User: How does a nanobody grip a site where greasy helix and strand surfaces lie among charged side chains and exposed backbone? The target is a DUF4019 domain-containing protein from an unclassified Pseudoxanthomonas.

Target sequence: MAAMRFIKAIERGQHGVLWDAASDAIRTSTPRDLFISSLAHRHHVLGRGLGRRWTAVRVDQPVRADRLPGTYALLEFSVSFGEGARHREMVTLRREEQGIWRLAGYGIRAA

Starting nanobody: QVQLQESGGGLVQAGGSLRLSCAASGNTSGIYLMGWYRQAPGKEREFVAAITYKGLTGYADSVKGRFTISRDNAKNTVYLQMNSLKPEDTAVYYCASDIGMYWGQGTQVTVSS

Modelled complex:
Amino acid sequence: MAAMRFIKAIERGQHGVLWDAASDAIRTSTPRDLFISSLAHRHHVLGRGLGRRWTAVRVDQPVRADRLPGTYALLEFSVSFGEGARHREMVTLRREEQGIWRLAGYGIRAA
Amino acid sequence: QVQLQESGGGLVQAGGSLRLSCAASGNTSGIYLMGWYRQAPGKEREFVAAITYKGLTGYADSVKGRFTISRDNAKNTVYLQMNSLKPEDTAVYYCASDIGMYWGQGTQVTVSS
């Protein structure tokens, strides 16, 4: 699944390569240096996930004024970091014009 | 679940100033990026400004030197100080958190000539 490839890139610190491969939903709306810096901070605070389980997927085609149109997939994972509690890790993918799924969003929260 | 609530919009004359606020509530642990976007009628949403948890900022060229973003990590709140406002700044301003994950409902800013 493409979402796991993006998560692995995040955990390996490959944030610049990740931005370069991201959807237009990210690349037209998030400055590259802020994208990289925010993920680097996450990496420093959390590190690598343990016991990651895919818990949900939803595919829809939202028509929203605040989002770039298209087909989106939201994938949700349960994961832990070190000795901490479980987290909800979320990856949004957008299907690009060539049918390729690209990173369109990322978030992580305590469960 | 994160809820974002914008405030501070309104009507102001060209050359004036407004300060927008966006408070994040709910499960706010791990918010590393917050920002502002805007959408004028009939146009696509555009990036305005963003700030990382560590205070690194970025701005759209159209607002550099006029807008300042800041954040209060303890309150999970981001601010947008908008100075020297122009009619072309008229839009609904949306707060966003995380990378493309959560969005507020928007606050209207109208700049009259």
């Amino acid at each position: 699944m493409a979402a796991m490839r993006f998560i692995k890139a995040i955990e390996r610190g490959q944030h610049g390569v990740l931005w370069d491969a991201a959807s237009d939903a990210i690349r037209t709306s998030t400055p590259r240096d802020l994208f990289i810096s925010s993920l680097a901070h996450r990496h420093h605070v959390l590190g690598r996930g343990l016991g990651r389980r895919w818990t949900a997927v939803r595919v829809d085609q939202p028509v929203r004024a605040d989002r770039l149109p298209g087909t989106y997939a939201l994938l949700e994972f349960s994961v832990s970091f070190g000795e901490g509690a479980r987290h909800r890790e979320m990856v949004t993918l957008r299907r690009e014009e060539q049918g390729i799924w690209r990173l369109a969003g990322y978030g992580i929260r305590a469960a | 679940q994160v809820q974002l609530q914008e405030s501070g919009g309104g009507l102001v004359q060209a050359g004036g100033s407004l300060r927008l606020s966006c408070a994040a509530s709910g499960n706010t642990s791990g918010i590393y990026l917050m920002g502002w976007y805007r959408q004028a009628p009939g146009k696509e949403r555009e990036f305005v400004a963003a700030i990382t948890y560590k205070g690194l900022t970025g701005y759209a060229d159209s607002v550099k030197g006029r807008f300042t973003i800041s954040r209060d990590n303890a309150k999970n709140t981001v601010y947008l100080q908008m100075n020297s406002l122009k009619p072309e700044d008229t839009a609904v301003y949306y707060c966003a958190s995380d990378i493309g994950m959560y969005w507020g409902q928007g606050t209207q800013v109208t700049v009259s000539s």

Reply: It has to cover the nonpolar surface while leaving buried polar groups with partners. Every structure and binding outcome here is computed, not measured. Numbering runs sequentially along each chain, with no antibody scheme. Each step makes substitutions in the parent sequence, meaning the best binder so far.

User: Do A50L and D98N leave the target bound more firmly than the starting nanobody does?

Reply: No, far less firmly, by prediction. In the parent, A50 grazes target L34, while D98 lies against target G107 and forms a salt bridge with R109. The variant has no dependable docked structure, so the cost of neutralizing that charge is only an inference.

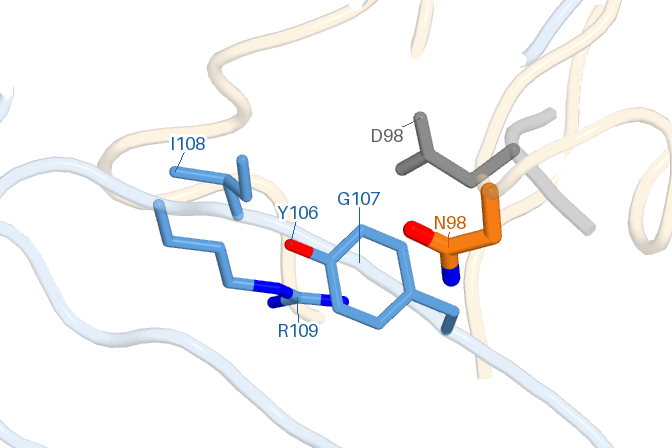
Binder D98N near target G107 and R109, with the old side chain gray, the new one orange and the target blue. Only one of the repeated predictions is pictured each time, with dashes for its possible hydrogen bonds; the description keeps to bonds found in a majority of the models.

User: My colleague thinks T52N with I99F binds more poorly than the parent. Is that true?

Reply: Yes, predicted binding is weaker. Binder T52 touches target L34, and I99 nestles among target I26, F35 and L39 while pairing backbones with Y106. A ring may fit that pocket badly, but the variant's placement is too uncertain to tell.

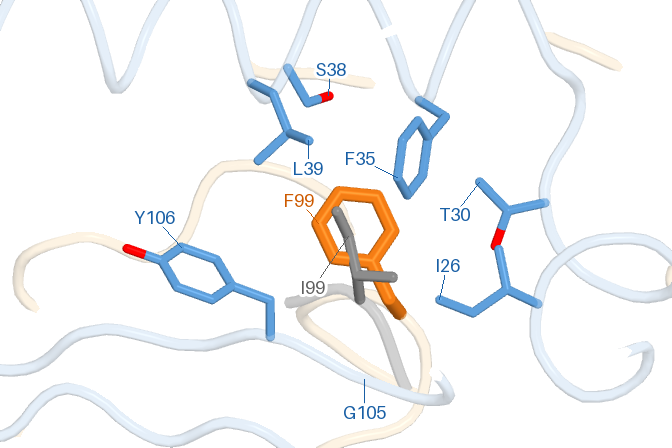
Binder I99F near target I26, F35, L39 and Y106.

User: Choose a label for N27K, Y53K, K54D and G100L together: beneficial, detrimental or neutral.

Reply: Beneficial in the prediction, so this becomes the parent. In CDR3, G100 only skims the target, whereas L100 reaches target I26 and S29, plausibly burying more nonpolar surface. K27 keeps the backbone hydrogen bond to target R109 and trades a bond to A110 for one to A111. Binder positions 53 and 54 let go of target H41. No single substitution can take the credit.

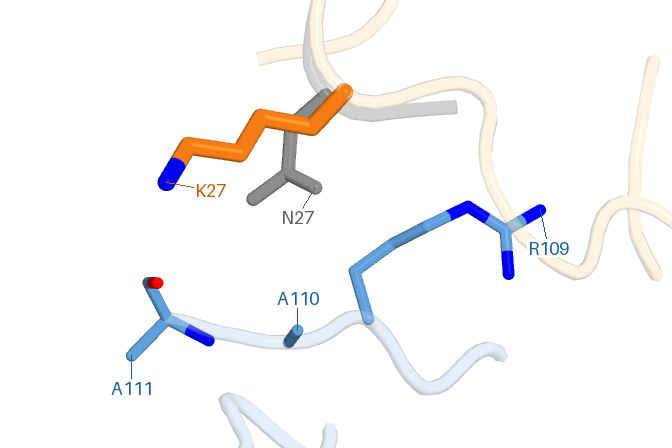
Binder N27K beside target R109, A110 and A111.

User: Is the Y32M, M101I variant worth pursuing?

Reply: Yes, it is predicted to bind better and is carried forward. M32 keeps target H41 but gives up the tyrosine's contacts with S37 and S38. I101 keeps target M90, G105 and Y106 but releases L74 and G107. Binder D54 gains a hydrogen bond to target H41, while K27 loses its bond to R109. These contacts do not readily explain the gain.

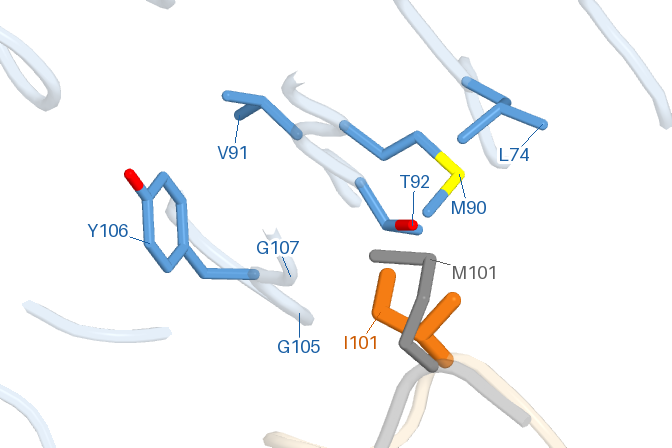
Binder M101I near target L74, M90, G105 and Y106.

User: Consider S29T with G30I. Does it raise, lower or preserve binding?

Reply: It raises predicted binding greatly and becomes the parent. Binder position 29 stays marginal. G30 offers a backbone hydrogen bond to target R42, whereas I30 settles against target L46, H87 and I108 and pairs backbones with I108. Binder I31 gains target Y106 and I108, though D54 loses its bond to H41. CDR1 probably benefits from covering a hydrophobic patch while fastening to the strand edge, although the two substitutions are not separated.

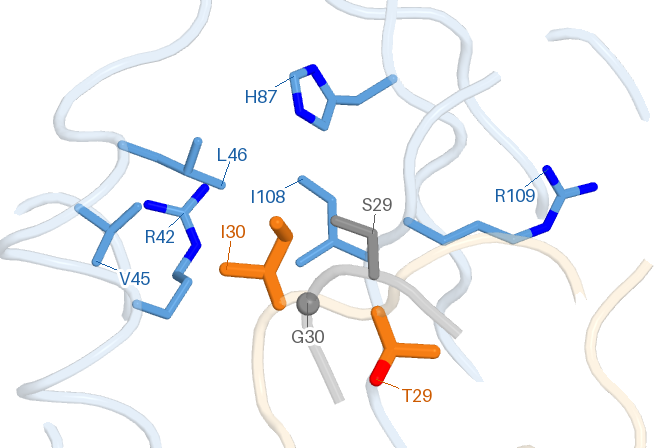
Binder G30I and S29T near target L46, H87, I108 and R109.

User: True or false: I30P, L56Y, I99L and L100M would boost affinity.

Reply: False; predicted affinity falls sharply, and the parent stays. P30 touches only target I108 and loses the backbone pairing, as suits a residue with no amide hydrogen. L99 loses its pairing with target Y106, and both L99 and M100 lose target I26. Y56 only brushes target L34, where leucine covers D33 and L34. Both loops appear loosened.

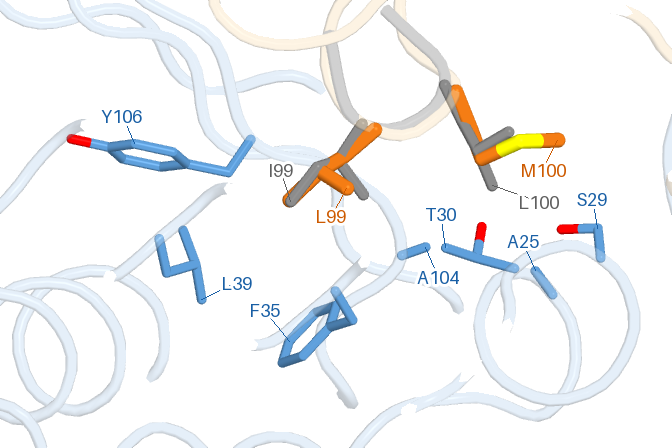
Binder I99L and L100M near target S29, F35, L39 and Y106.

User: Do T52Y and D98W give a firmer hold than the parent?

Reply: No, the modelled hold is much weaker. In the parent, T52 meets target L34, and D98 lies on target G107 and hydrogen-bonds to the I108 backbone. Large rings may crowd these spots, but no trustworthy complex emerges to show it.

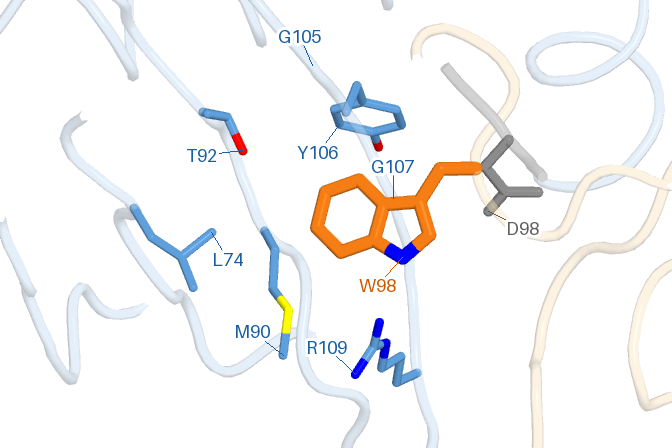
Binder D98W near target Y106, G107 and R109.

User: Is my colleague right that T29D with I30L binds more poorly?

Reply: Yes, it is predicted to be weaker. D29 loses threonine's light touch on target I108 and R109. L30 keeps target L46 and I108 and adds R109, but loses H87 and the backbone pairing, while binder I31 leaves target Y106 and I108. Isoleucine's branching may suit strand geometry better, though the new charge could also be responsible.

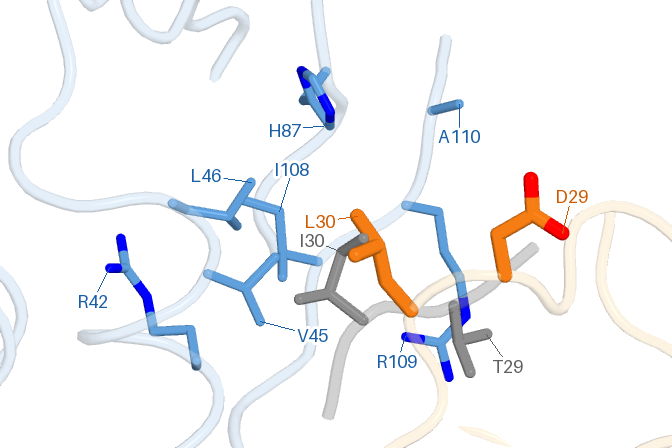
Binder I30L and T29D near target L46, H87, I108 and R109.

User: Are T28V, K53N, L56M and D98A beneficial, detrimental or neutral?

Reply: Strongly detrimental, as computed. V28, N53 and M56 keep their predecessors' contacts with target A110, H41, and D33 and L34, respectively. A98 loses the hydrogen bond to the target I108 backbone and merely skims Y106 and G107. Binder I31 also leaves target I108, and Q39 leaves target A65. Losing the aspartate is a plausible cause, but it is not isolated.

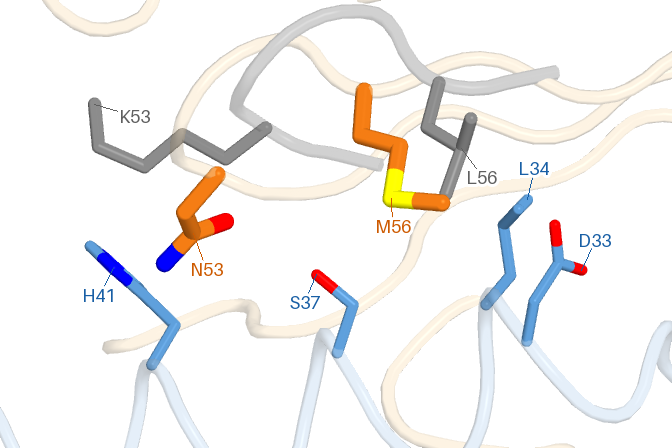
Binder L56M and K53N near target D33, L34 and H41.

User: Is K27R with I101D worth pursuing?

Reply: No, it is expected to bind far worse. R27 loses lysine's contact with target R109 and its bond to A111. D101 forms a salt bridge with target R109 but abandons M90, G105 and Y106, and binder I30 comes away from target H87 and I108. The ion pair apparently cannot repay the lost packing and backbone pairing.

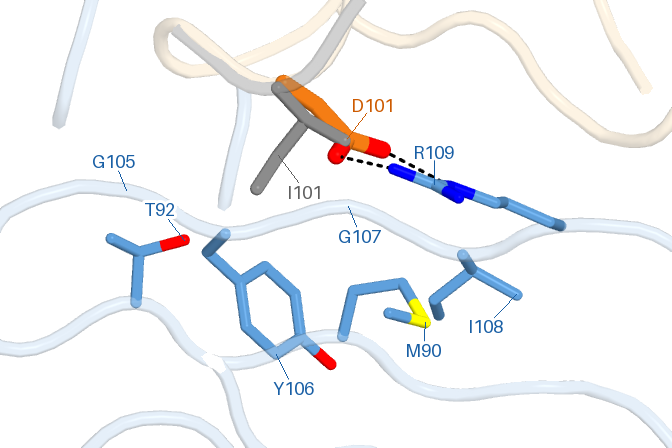
Binder I101D near target M90, Y106 and R109.

User: Do T28S, A50D, T57M and I99L raise, lower or preserve binding?

Reply: They lower it greatly in the prediction. In the parent, T28 pairs backbones with target A110, A50 and T57 graze target L34, and I99 fills the hydrophobic pocket. A charge beside target L34 or a reshaped pocket residue could hurt, but the variant cannot be placed reliably.

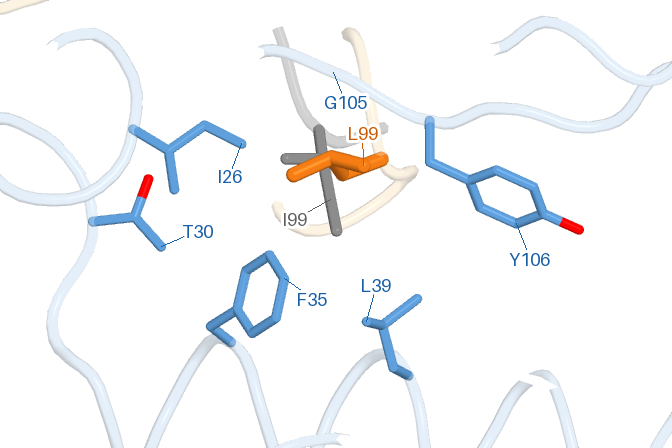
Binder I99L near target I26, F35, L39 and Y106.

User: True or false: I31Q with I99V would boost affinity.

Reply: False; computed affinity drops steeply. Binder I31 rests on target R42, Y106 and I108, and I99 reaches target I26, F35 and L39. Making one polar and shortening the other may weaken both patches, though there is no credible structure to check.

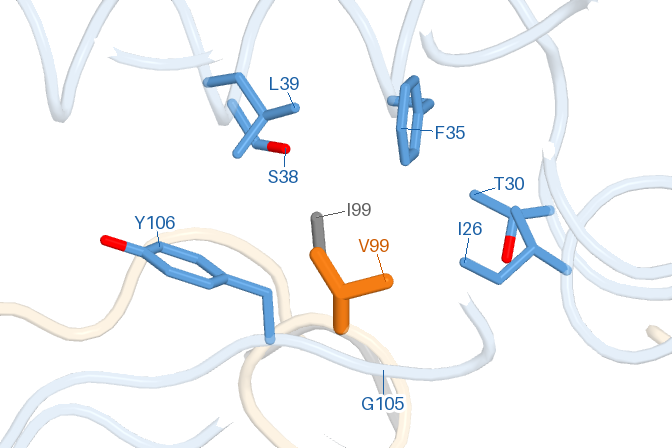
Binder I99V near target I26, F35, L39 and Y106.

User: Does T52D with L100F bind more firmly than the parent?

Reply: No, much less firmly, according to the model. Binder T52 contacts target L34, and L100 contacts target I26 and S29. A carboxylate near a leucine and a ring in an aliphatic slot are both suspects, but the variant's binding mode is unresolved.

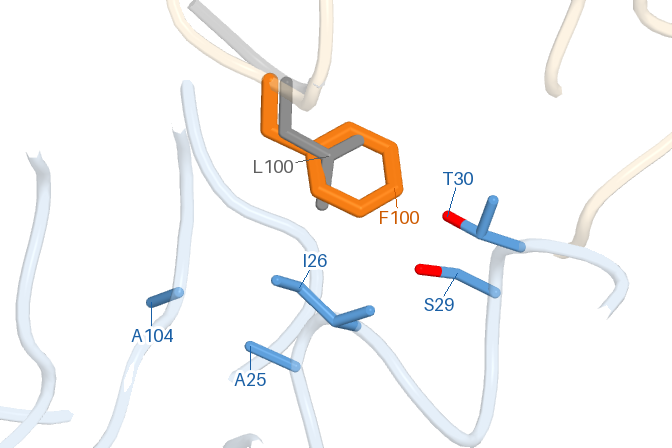
Binder L100F near target A25, I26 and S29.

User: My colleague expects I30V with I99Y to bind more poorly. Do you agree?

Reply: Yes, the predicted loss is large. Both isoleucines combine hydrophobic contact with backbone pairing, I30 at target I108 and I99 at target Y106. Valine may reach too little and tyrosine may be too bulky, but the docking is too doubtful to confirm either.

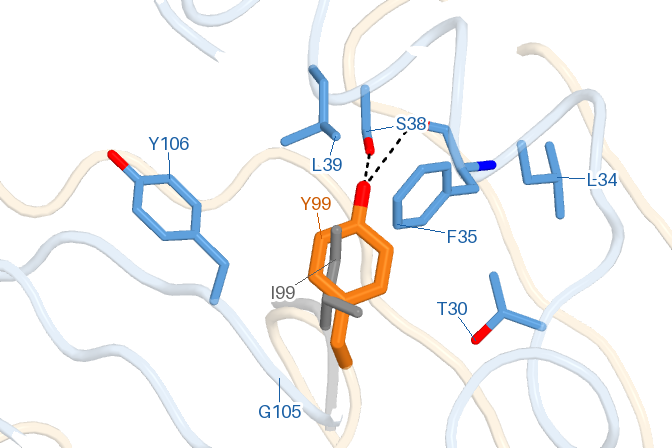
Binder I99Y near target F35, S38, L39 and Y106.

User: Which label fits I31F with L100P: beneficial, detrimental or neutral?

Reply: Detrimental, by a wide predicted margin. The nanobody shifts on the target. F31 trades target R42, Y106 and I108 for R109, and P100 leaves target I26 and S29 for glancing contacts. Binder I30 loses target L46. D98 regains a salt bridge with target R109, which seems poor compensation for displaced loops.

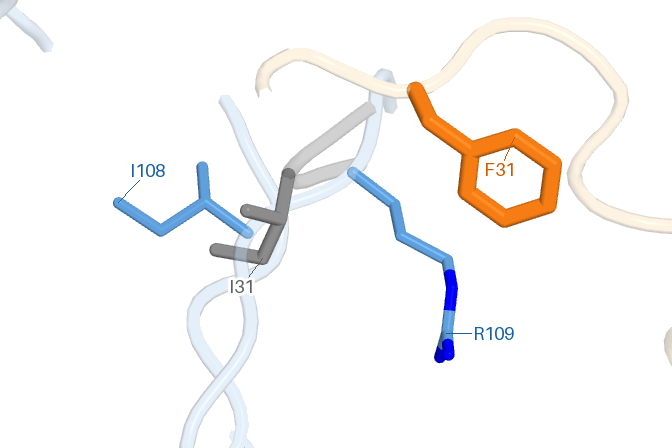
Binder I31F near target I108 and R109, with the old binder laid onto the new pose.

User: Is the variant with T28N, T29F, L100I and Y102W worth pursuing?

Reply: No, predicted binding is far worse. N28 still touches target A110 but loses the backbone pairing, as binder I30 does with target I108. I100 keeps target I26 but drops S29. F29 leans on target R109, and W102 adds target G107 and R109 to tyrosine's contact with M90. The gains around that arginine seem to be worth less than CDR1's lost backbone bonds.

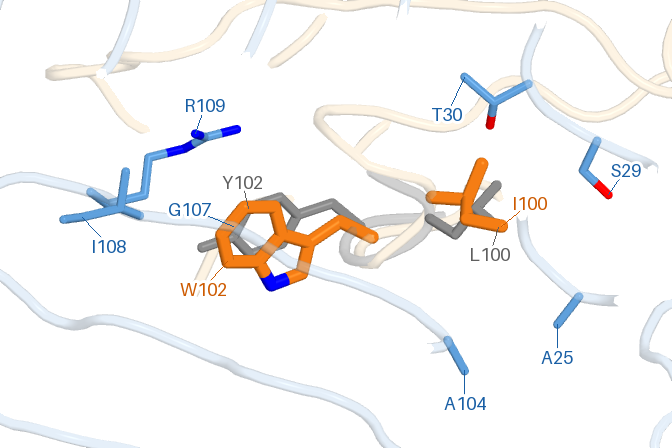
Binder L100I and Y102W near target S29, G107 and R109.

User: Consider A50Y, T57S, L100Q and Y102H. Do they raise, lower or preserve binding?

Reply: They lower modelled binding severely. In the parent, A50 and T57 skim target L34, L100 covers target I26 and S29, and Y102 meets target M90. More polar side chains may suit the latter patches poorly, but without a dependable complex the cause stays open.

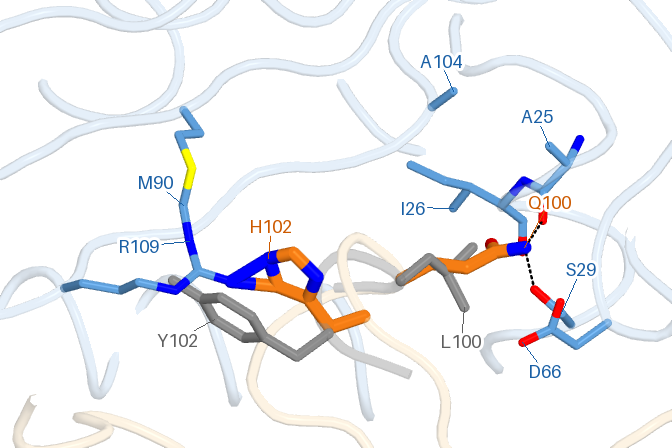
Binder L100Q and Y102H near target I26, S29 and M90.

User: True or false: I51A, T52V, I99N and Y102F would boost affinity.

Reply: False; expected affinity goes far down. N99 hydrogen-bonds to target S38 but forfeits the hydrophobic pocket and the pairing with Y106, probably a costly trade. A51 loses a faint touch on target L34, and V52 moves from L34 to S37 and S38. F102 keeps target M90 and adds R109.

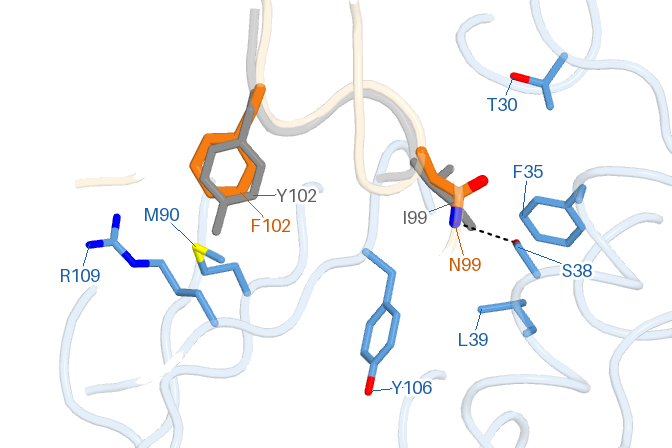
Binder I99N and Y102F near target F35, S38, M90 and R109.

User: Do K53F and D98H leave the target bound more firmly?

Reply: No, far less firmly in the prediction. F53 still meets target H41, and H98 keeps target G107 and the hydrogen bond to the I108 backbone. The substituted positions thus explain little, but binder I30 loses target H87 and its pairing with I108, suggesting an indirect disturbance of CDR1.

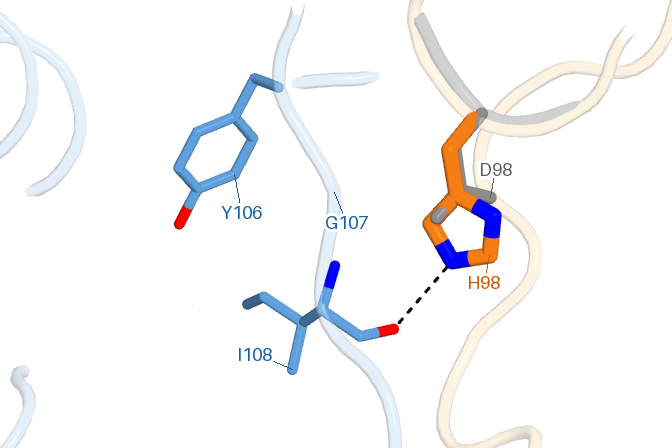
Binder D98H near target Y106, G107 and I108.

User: Which design comes out best, and what does this target want?

Reply: The parent from step 5, carrying N27K, S29T, G30I, Y32M, Y53K, K54D, G100L and M101I. Its interface is confidently modelled, and it is predicted to bind far better than the start.

Final sequence: QVQLQESGGGLVQAGGSLRLSCAASGKTTIIMLMGWYRQAPGKEREFVAAITKDGLTGYADSVKGRFTISRDNAKNTVYLQMNSLKPEDTAVYYCASDILIYWGQGTQVTVSS

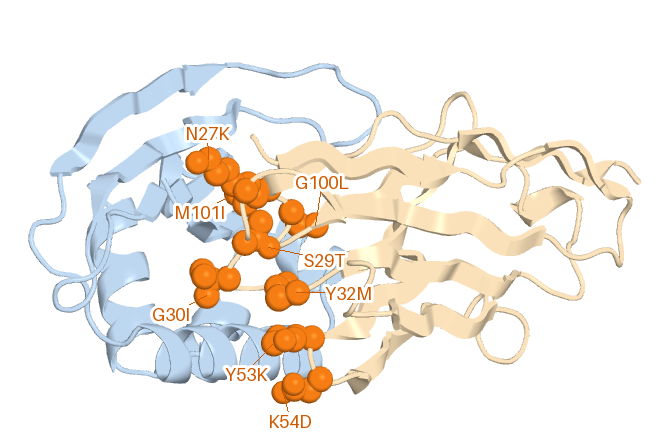
The final complex, with the target pale blue, the binder pale orange and the side chains that differ from the start as orange spheres.

The predictions favor aliphatic side chains held in place by backbone hydrogen bonds. In CDR1, that means I30 against target L46, H87 and I108, I31 against target R42, Y106 and I108, and T28 paired with target A110. In CDR3, it means I99 among target I26, F35 and L39 and paired with Y106, L100 on target I26 and S29, and I101 on target M90, G105 and Y106. A small acidic D98 bonds to the target I108 backbone. Binder T52 and L56 cover target L34, while framework Y37, Q39, R45 and F47 hold the target around S29, P31, A65 and D66.

The predictions disfavor variants that put rings, prolines or polar groups at the aliphatic anchors, replace binder D98, or gain contact with target R109 at the expense of packing and backbone pairing. Even close relatives of I30 and I99 appear only in weaker variants. Because every step combines substitutions, these preferences are inferences from the overall pattern.